# Side-chain swaps in a minibinder against a Desulfovibrionales response regulator

The target was a response regulator from Desulfovibrionales, or possibly one domain of it: MDAINVLLIDDEEAFVTTLQERLELRGLNARVALDGRTGLQMIEADPPDVVVLDLRMPGISGTDVLRRIRAQWPGMPVIMLSGHGSDQDFESCMNLGASVYHKKPLDIAVLLESILSVVQGPVPTL

The starting design was a minibinder of 75 residues: MDELRRAVRRAVREVLEEEGRDANLDFVFEEVYRRVLRLGFRPDRKIVVRMVLVFMSFPEGEWDEADEIFRRRYR

Predicted complex (target, then binder):
Amino acid sequence: MDAINVLLIDDEEAFVTTLQERLELRGLNARVALDGRTGLQMIEADPPDVVVLDLRMPGISGTDVLRRIRAQWPGMPVIMLSGHGSDQDFESCMNLGASVYHKKPLDIAVLLESILSVVQGPVPTL
Amino acid sequence: MDELRRAVRRAVREVLEEEGRDANLDFVFEEVYRRVLRLGFRPDRKIVVRMVLVFMSFPEGEWDEADEIFRRRYR
């Protein structure tokens, strides 16, 4: 079946594996990368339909990953997550081309709506 | 342990009610950890950190589902 493929890039293992399972319970295919370098390698090997990307990670930062995704895969939608993002972080992510930006705590229904929107878009019935 | 997890969950709720939903994660962890020690638990700090992170990352209305996943995954 044509389940939406989501790549979650987040260094907080307990959170991201919980989110992965919650998305899979809702019919999505979710893969996990625990750092930005691994995430970029996974995109190159098997591009997902959407990336959910944590803003603050050790090593390659979320904004660096976003910049690389935008450069190499300009059609790849990226949803940013942030624990304590400032208004400045929001503006930076959106200027770099993020599709959506969410603060934690993360409402799963809001995330699902965002995923559906960026992958399919509002599709008017003809 | 189920008793520890329930104590941590209650403590997270209490701290967030006292401090607000945007309370700092490190502060919530330290306060929750102190409370479970006072209740007589002697938990691994890493397990408490993981529990607090999960509860803080999702709205309280979603905690039942997140709790169940944590219970199965991080015994």

The site comprised a target helix running through Ala14, Phe15, Thr17, Thr18, Leu19, Glu21, Arg22, Leu25 and Arg26, the nearby loop residue Glu12, and a separate stretch from Lys104 to Ala109. It thus offered nonpolar side chains, charges of both signs and accessible backbone. The binder met it with its third and fourth helices and the loop joining them.

All structures and effects described here came from a structure prediction model, and real binding may differ. Each candidate carried one swap and was compared with the incumbent, the best design up to that point.

1. Phe58Tyr, in the loop between the binder's third and fourth helices, gave a predicted loss. The phenylalanine had rested against target Phe15, Thr18, Leu19 and Arg22, whereas the tyrosine candidate could not be placed reliably on the target. Tyrosine adds only a hydroxyl, so this largely nonpolar patch may have lacked room or a hydrogen-bond partner for it. The starting design remained the incumbent.

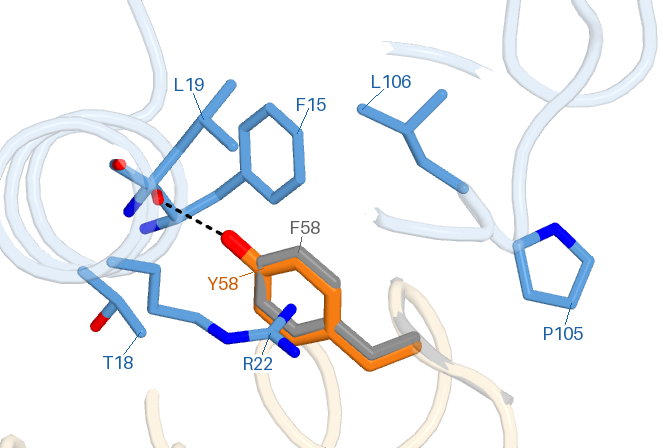
Phe58Tyr is shown with the old side chain in gray, the new one in orange, and target Phe15, Thr18, Leu19, Arg22, Pro105 and Leu106 in blue. The close-ups each come from a single predicted structure, whose polar contacts are dashed; the text goes by what most predictions agree on, which may be fewer bonds.

2. The Ala66His candidate was predicted to bind much more weakly. Alanine, in the binder's fourth helix, had only grazed target Thr18, and with histidine no dependable arrangement of the complex emerged. A residue with little contact can still face a confined space, and the ring was perhaps too large for this one.

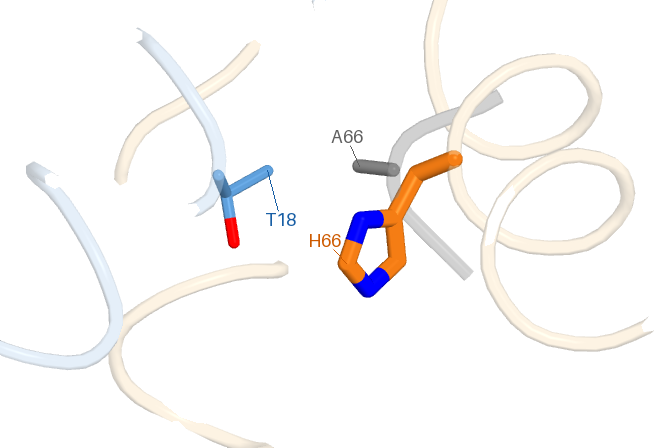
Ala66His is shown beside target Thr18.

3. Ser57Leu, at the end of the binder's third helix, brought a large predicted loss. Serine had lain against target Phe15 while its backbone hydrogen-bonded to that of target Leu106. The leucine candidate's position on the target was uncertain. Backbone pairing requires two chains to approach closely, which the larger side chain may have hindered.

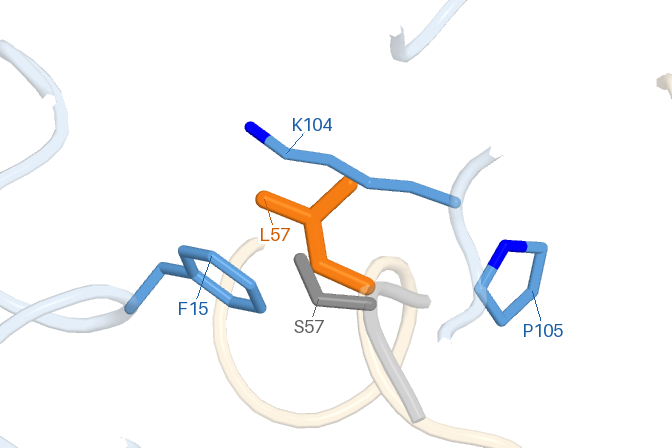
Ser57Leu appears with target Phe15, Lys104 and Pro105.

4. Leu53Lys, in the binder's third helix, was predicted to be neutral. Leucine had touched target Glu12 and Phe15. Lysine stayed against Glu12 and formed a salt bridge with it, but gave up Phe15. The new charge pair plausibly offset the lost nonpolar contact, and the incumbent kept its leucine.

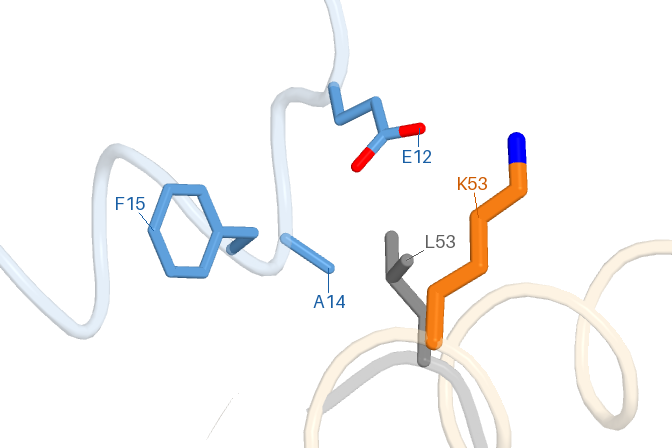
Target Glu12, Ala14 and Phe15 are drawn around Leu53Lys.

5. Glu62Val, early in the binder's fourth helix, was predicted to be strongly deleterious. Glutamate had contacted target Arg22, Asp107 and Ile108, forming a salt bridge with the arginine and a hydrogen bond to the isoleucine backbone. Valine can make neither bond, and the candidate had no trustworthy binding geometry. Those bonds apparently outweighed any repulsion between the glutamate and nearby Asp107.

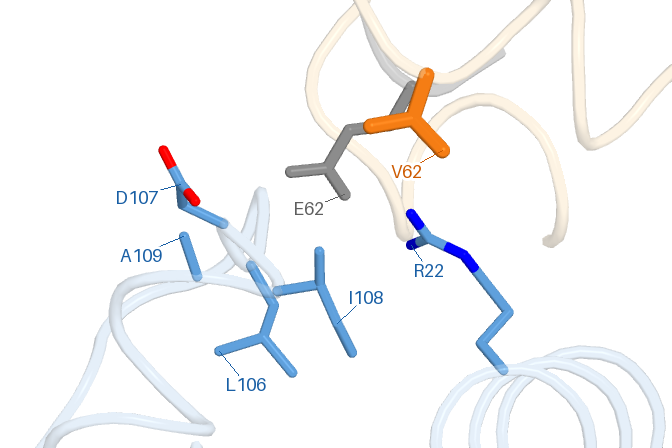
Glu62Val, laid onto the earlier design's pose, is shown with target Arg22, Leu106, Asp107, Ile108 and Ala109.

6. Val54Leu left predicted binding about the same. In the binder's third helix, valine had touched target Ala14. The longer leucine reached target Thr18 instead, while binder Phe70 came into contact with Ala14. Packing seemed to have been redistributed with no net benefit, and the swap was not carried forward.

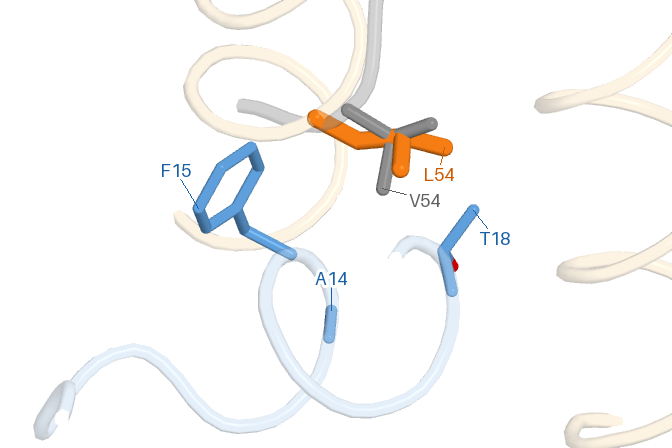
Val54Leu is drawn with target Ala14, Phe15 and Thr18.

7. With Glu62Ile, the binder was predicted to bind far more weakly. As with valine at this fourth-helix position, the model could not settle on a placement. Isoleucine offers more nonpolar surface than valine but still cannot pair with target Arg22 or bond to the backbone of target Ile108. Together, the two swaps suggested that the carboxylate mattered, although both also introduced a β-branched residue, which helices tend to disfavor.

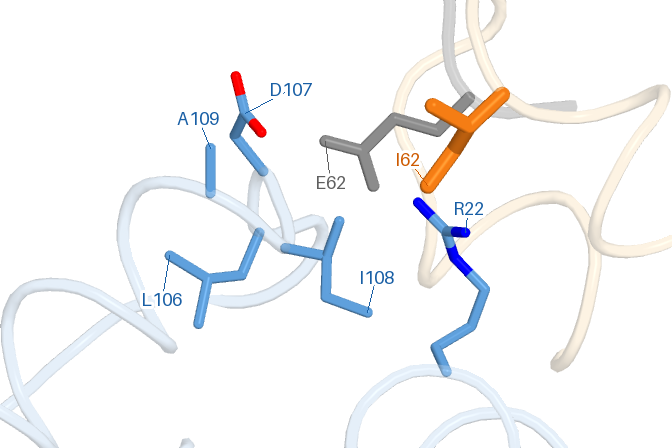
Glu62Ile appears among target Arg22, Leu106, Asp107, Ile108 and Ala109.

8. A large predicted loss followed Ile69Arg, in the binder's fourth helix. Isoleucine had nestled against target Thr18, Glu21 and Arg22, and the arginine candidate yielded no reliable complex. Charged residues have nonpolar stems that an isoleucine can cover. Arginine may have spoiled that fit while bringing a positive charge close to Arg22. The starting design was still the incumbent.

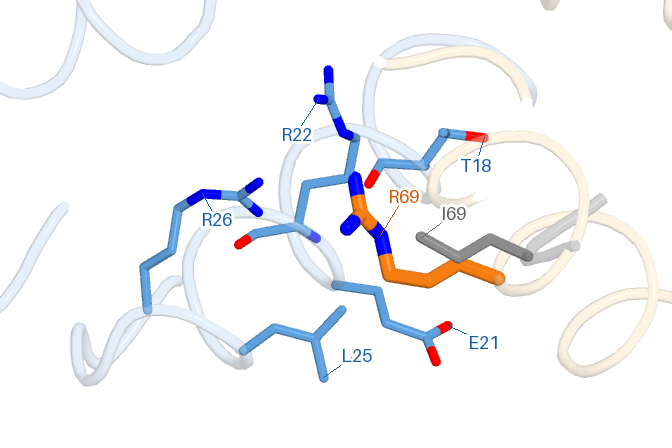
Ile69Arg, superimposed on the earlier design's pose, is shown with target Thr18, Glu21, Arg22, Leu25 and Arg26.

9. Arg50Asp, in the binder's third helix, produced a large predicted gain. Both side chains touched target Ala14, and elsewhere binder Arg73 acquired a hydrogen bond to target Thr18. So modest a change in contacts did not readily explain the size of the effect, though the charge reversal may have eased repulsion within the arginine-rich binder. This candidate became the incumbent, and Asp50 was carried forward.

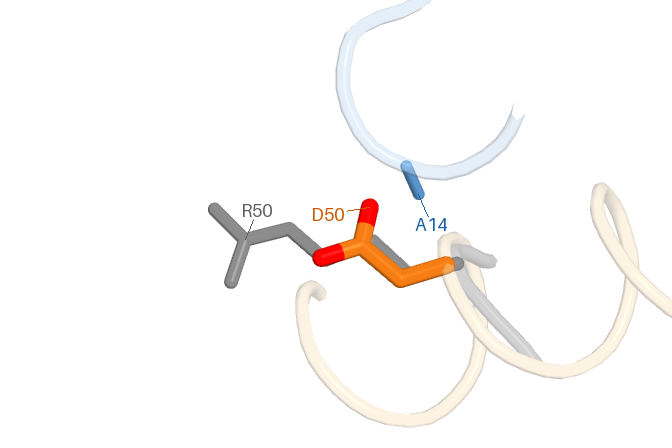
Arg50Asp is shown next to target Ala14.

10. Phe58Val, in the binder's loop, was predicted to be strongly deleterious. In the incumbent, the ring lay among target Phe15, Thr18, Leu19, Arg22 and Leu106, but valine merely brushed target Arg22 and Pro105. Binder Ser57 also lost its backbone hydrogen bond with Leu106, and binder Glu65 parted from target Leu25. The ring therefore appeared both to fill the site and to hold its neighbors in position.

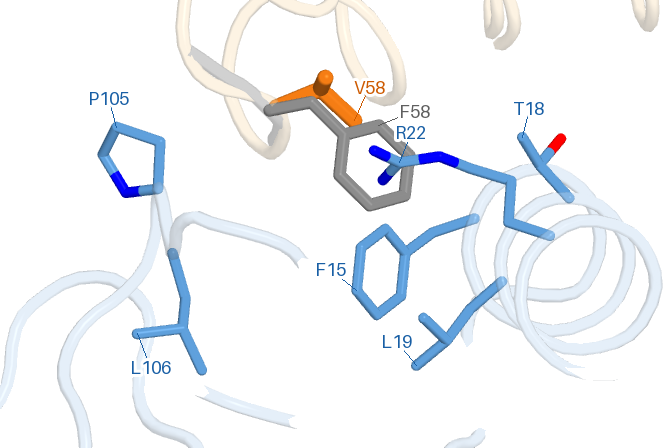
Phe58Val is drawn with target Phe15, Thr18, Leu19, Arg22, Pro105 and Leu106.

11. The Pro59Asn candidate was predicted to bind more weakly. Proline, in the same binder loop, had lain along target Pro105, Leu106 and Asp107. Asparagine kept only the Pro105 packing, although its backbone formed a hydrogen bond with that of Leu106. Binder Arg73 also ceased to rest against target Thr17. The added bond seemingly could not repay the loss of proline's fit and rigidity.

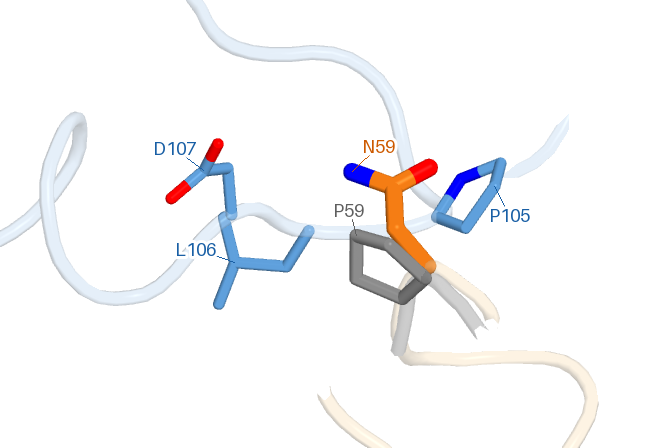
Target Pro105, Leu106 and Asp107 are shown alongside Pro59Asn.

12. Ala66Gln, in the binder's fourth helix, resulted in a predicted loss. Alanine had made only glancing contact with target Thr18, and glutamine did little more, skimming target Thr18 and Arg22. Meanwhile, binder Ile69 lost its packing with Thr18, and binder Arg73 its packing with target Thr17. Like histidine, glutamine may have been too long or too polar for the space.

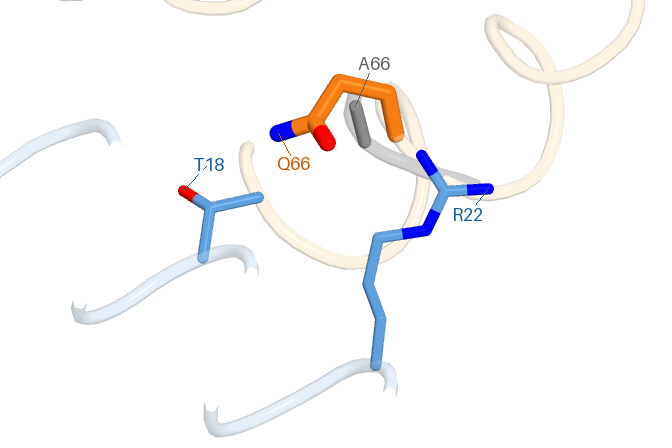
Ala66Gln appears with target Thr18 and Arg22.

13. With Val49Arg, in its third helix, the binder was predicted to bind more tightly. Valine had made no lasting contact with the target, whereas arginine was long enough to form a salt bridge with target Glu12. Binder Arg73 lost its packing against target Thr17, apparently a smaller cost. Unlike Leu53Lys, this swap engaged Glu12 without sacrificing contact with target Phe15, which may explain the difference. The new incumbent carried Arg49 and Asp50.

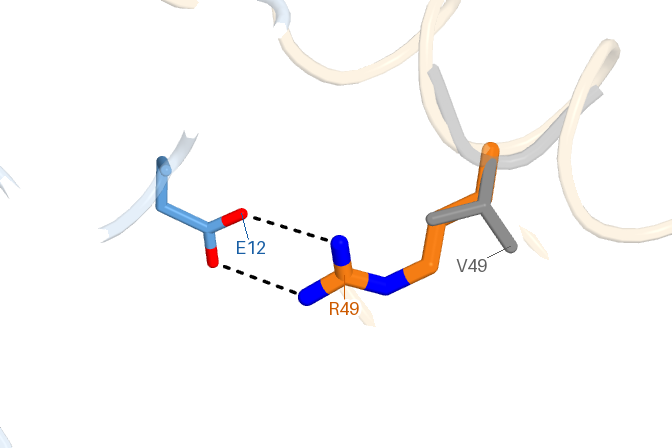
Val49Arg is shown with target Glu12.

14. Asn24Ser made no appreciable difference to predicted binding. This position lay in a binder loop away from the interface, where neither asparagine nor serine engaged the target consistently. An exchange of small polar residues there would be expected to matter little, and the incumbent stood.

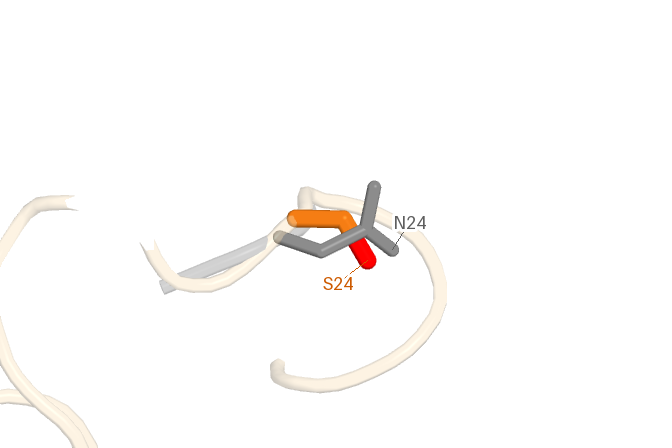
Asn24Ser is shown with no target residue near enough to be drawn.

15. Phe58Val, now made in the incumbent carrying Arg49, gave a predicted loss. The loop phenylalanine's contacts with target Phe15, Thr18, Leu19, Arg22 and Leu106 again gave way to faint ones with target Arg22 and Pro105. The backbone bond between binder Ser57 and Leu106 also disappeared. The penalty was less severe than in candidate 10, but the added salt bridge evidently did not make the ring dispensable.

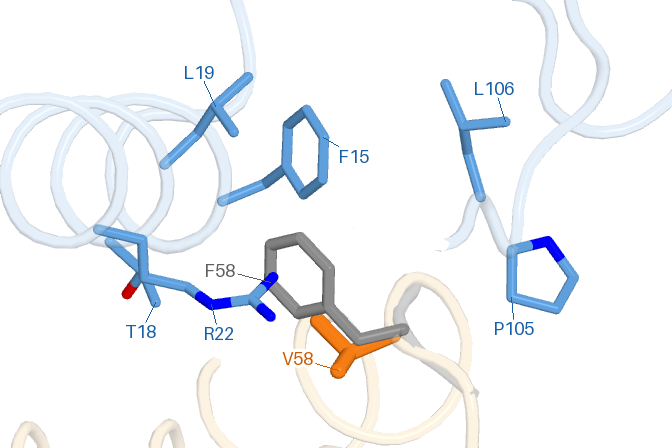
Target Phe15, Thr18, Leu19, Arg22, Pro105 and Leu106 are drawn around Phe58Val.

16. The Phe58Ser candidate was predicted to bind much more weakly. Like valine, serine replaced the ring's broad contact with only a light touch on target Arg22 and Pro105. Packing was also lost between binder Pro59 and Pro105, and between binder Glu65 and Arg22. Small and polar, serine presumably left the nonpolar patch beneath the loop uncovered.

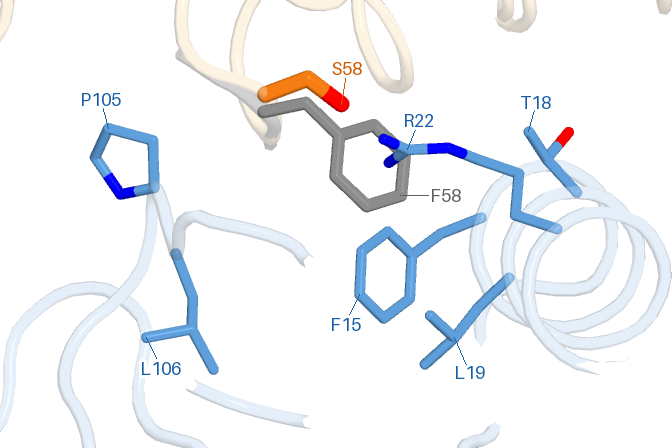
Phe58Ser appears with target Phe15, Thr18, Leu19, Arg22, Pro105 and Leu106.

17. Ala66Val, in the binder's fourth helix, was predicted to be beneficial. Alanine had no persistent target contact in this incumbent, and valine only just reached target Arg22. Binder Arg73 gained a hydrogen bond to the backbone of target Ala14, while binder Leu53 lost contact with target Phe15. These changes did not clearly account for the gain. A compact nonpolar group may have suited a space that accommodated histidine and glutamine poorly. Val66 joined Arg49 and Asp50 in the new incumbent.

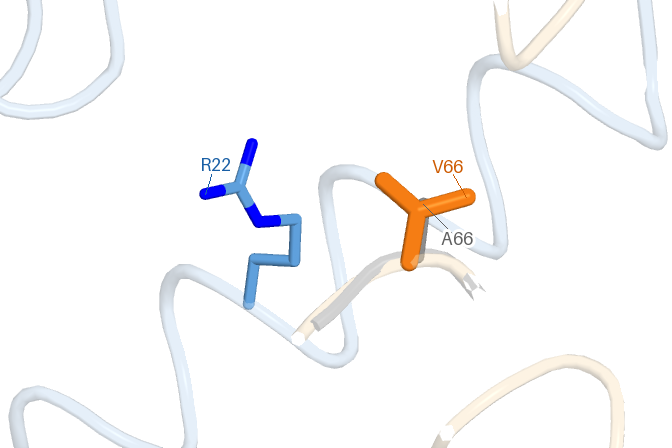
Ala66Val is drawn beside target Arg22.

18. Ser57Phe, at the end of the binder's third helix, led to a predicted loss. Phenylalanine preserved serine's contact with target Phe15 and its backbone bond with target Leu106, and also reached target Lys104. Binder Leu53 regained Phe15 and binder Val66 settled against target Arg22, while binder Val54 lost target Thr18. The contacts alone did not explain the outcome. Both replacements for serine may have imposed strain, though size could not be the whole cause, since the smaller leucine had fared worse in the starting design. The incumbent was retained.

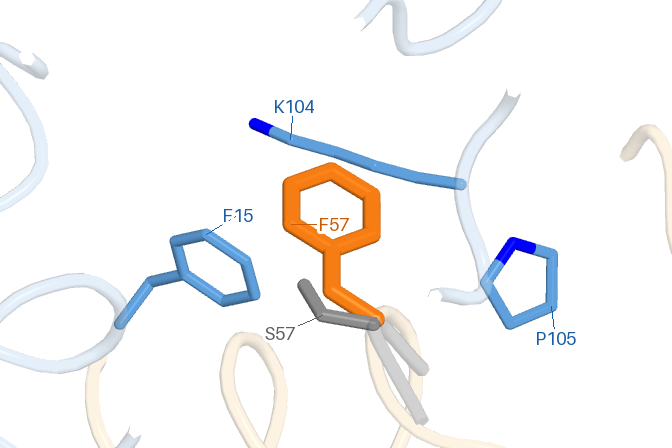
Ser57Phe is shown with target Phe15, Lys104 and Pro105.

The best design overall was candidate 17, which combined Val49Arg, Arg50Asp and Ala66Val. Its interface was modelled with confidence, and it was predicted to bind far more tightly than the starting design.

Its sequence was: MDELRRAVRRAVREVLEEEGRDANLDFVFEEVYRRVLRLGFRPDRKIVRDMVLVFMSFPEGEWDEVDEIFRRRYR

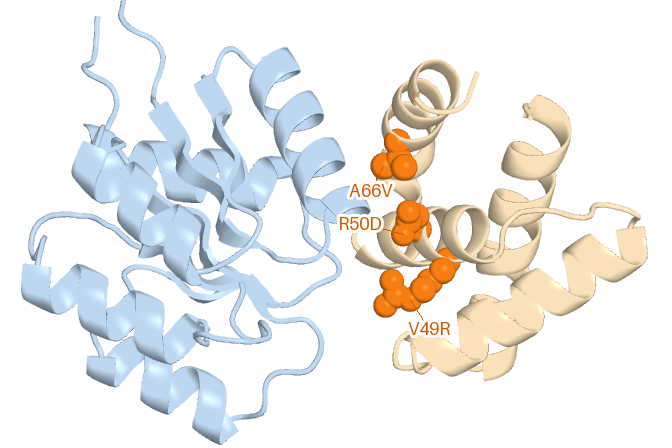
The whole final complex is shown with the target in pale blue, the binder in pale orange, and the side chains that differ from the start as orange spheres.

Against this target, the predictions favored an interface centered on binder positions 57 to 62. Phe58 covered the patch formed by target Phe15, Thr18, Leu19, Arg22 and Leu106. On either side of it, a small Ser57 paired its backbone with target Leu106, and Pro59 fitted along target Pro105 to Asp107. Binder Glu62 supplied a carboxylate that linked target Arg22 with the backbone of target Ile108.

In the binder's fourth helix, the predictions preferred nonpolar side chains at 66 and 69, valine and isoleucine respectively. Around them, binder Glu65 paired with target Arg22 and Arg26, and binder Arg72 and Arg73 with target Glu21, although no swap tested those residues. In the third helix, the favored choices were arginine at 49, within reach of target Glu12, and aspartate at 50, which gave the largest predicted gain for reasons that remained unclear. Binder positions 24, 53 and 54 each tolerated the one alternative tried.

The binder changes that the predictions disfavored were shrinking or hydroxylating the ring at 58, placing bulky side chains at 57, exchanging the proline at 59 for asparagine, making 62 nonpolar, putting larger polar residues at 66, and introducing arginine at 69.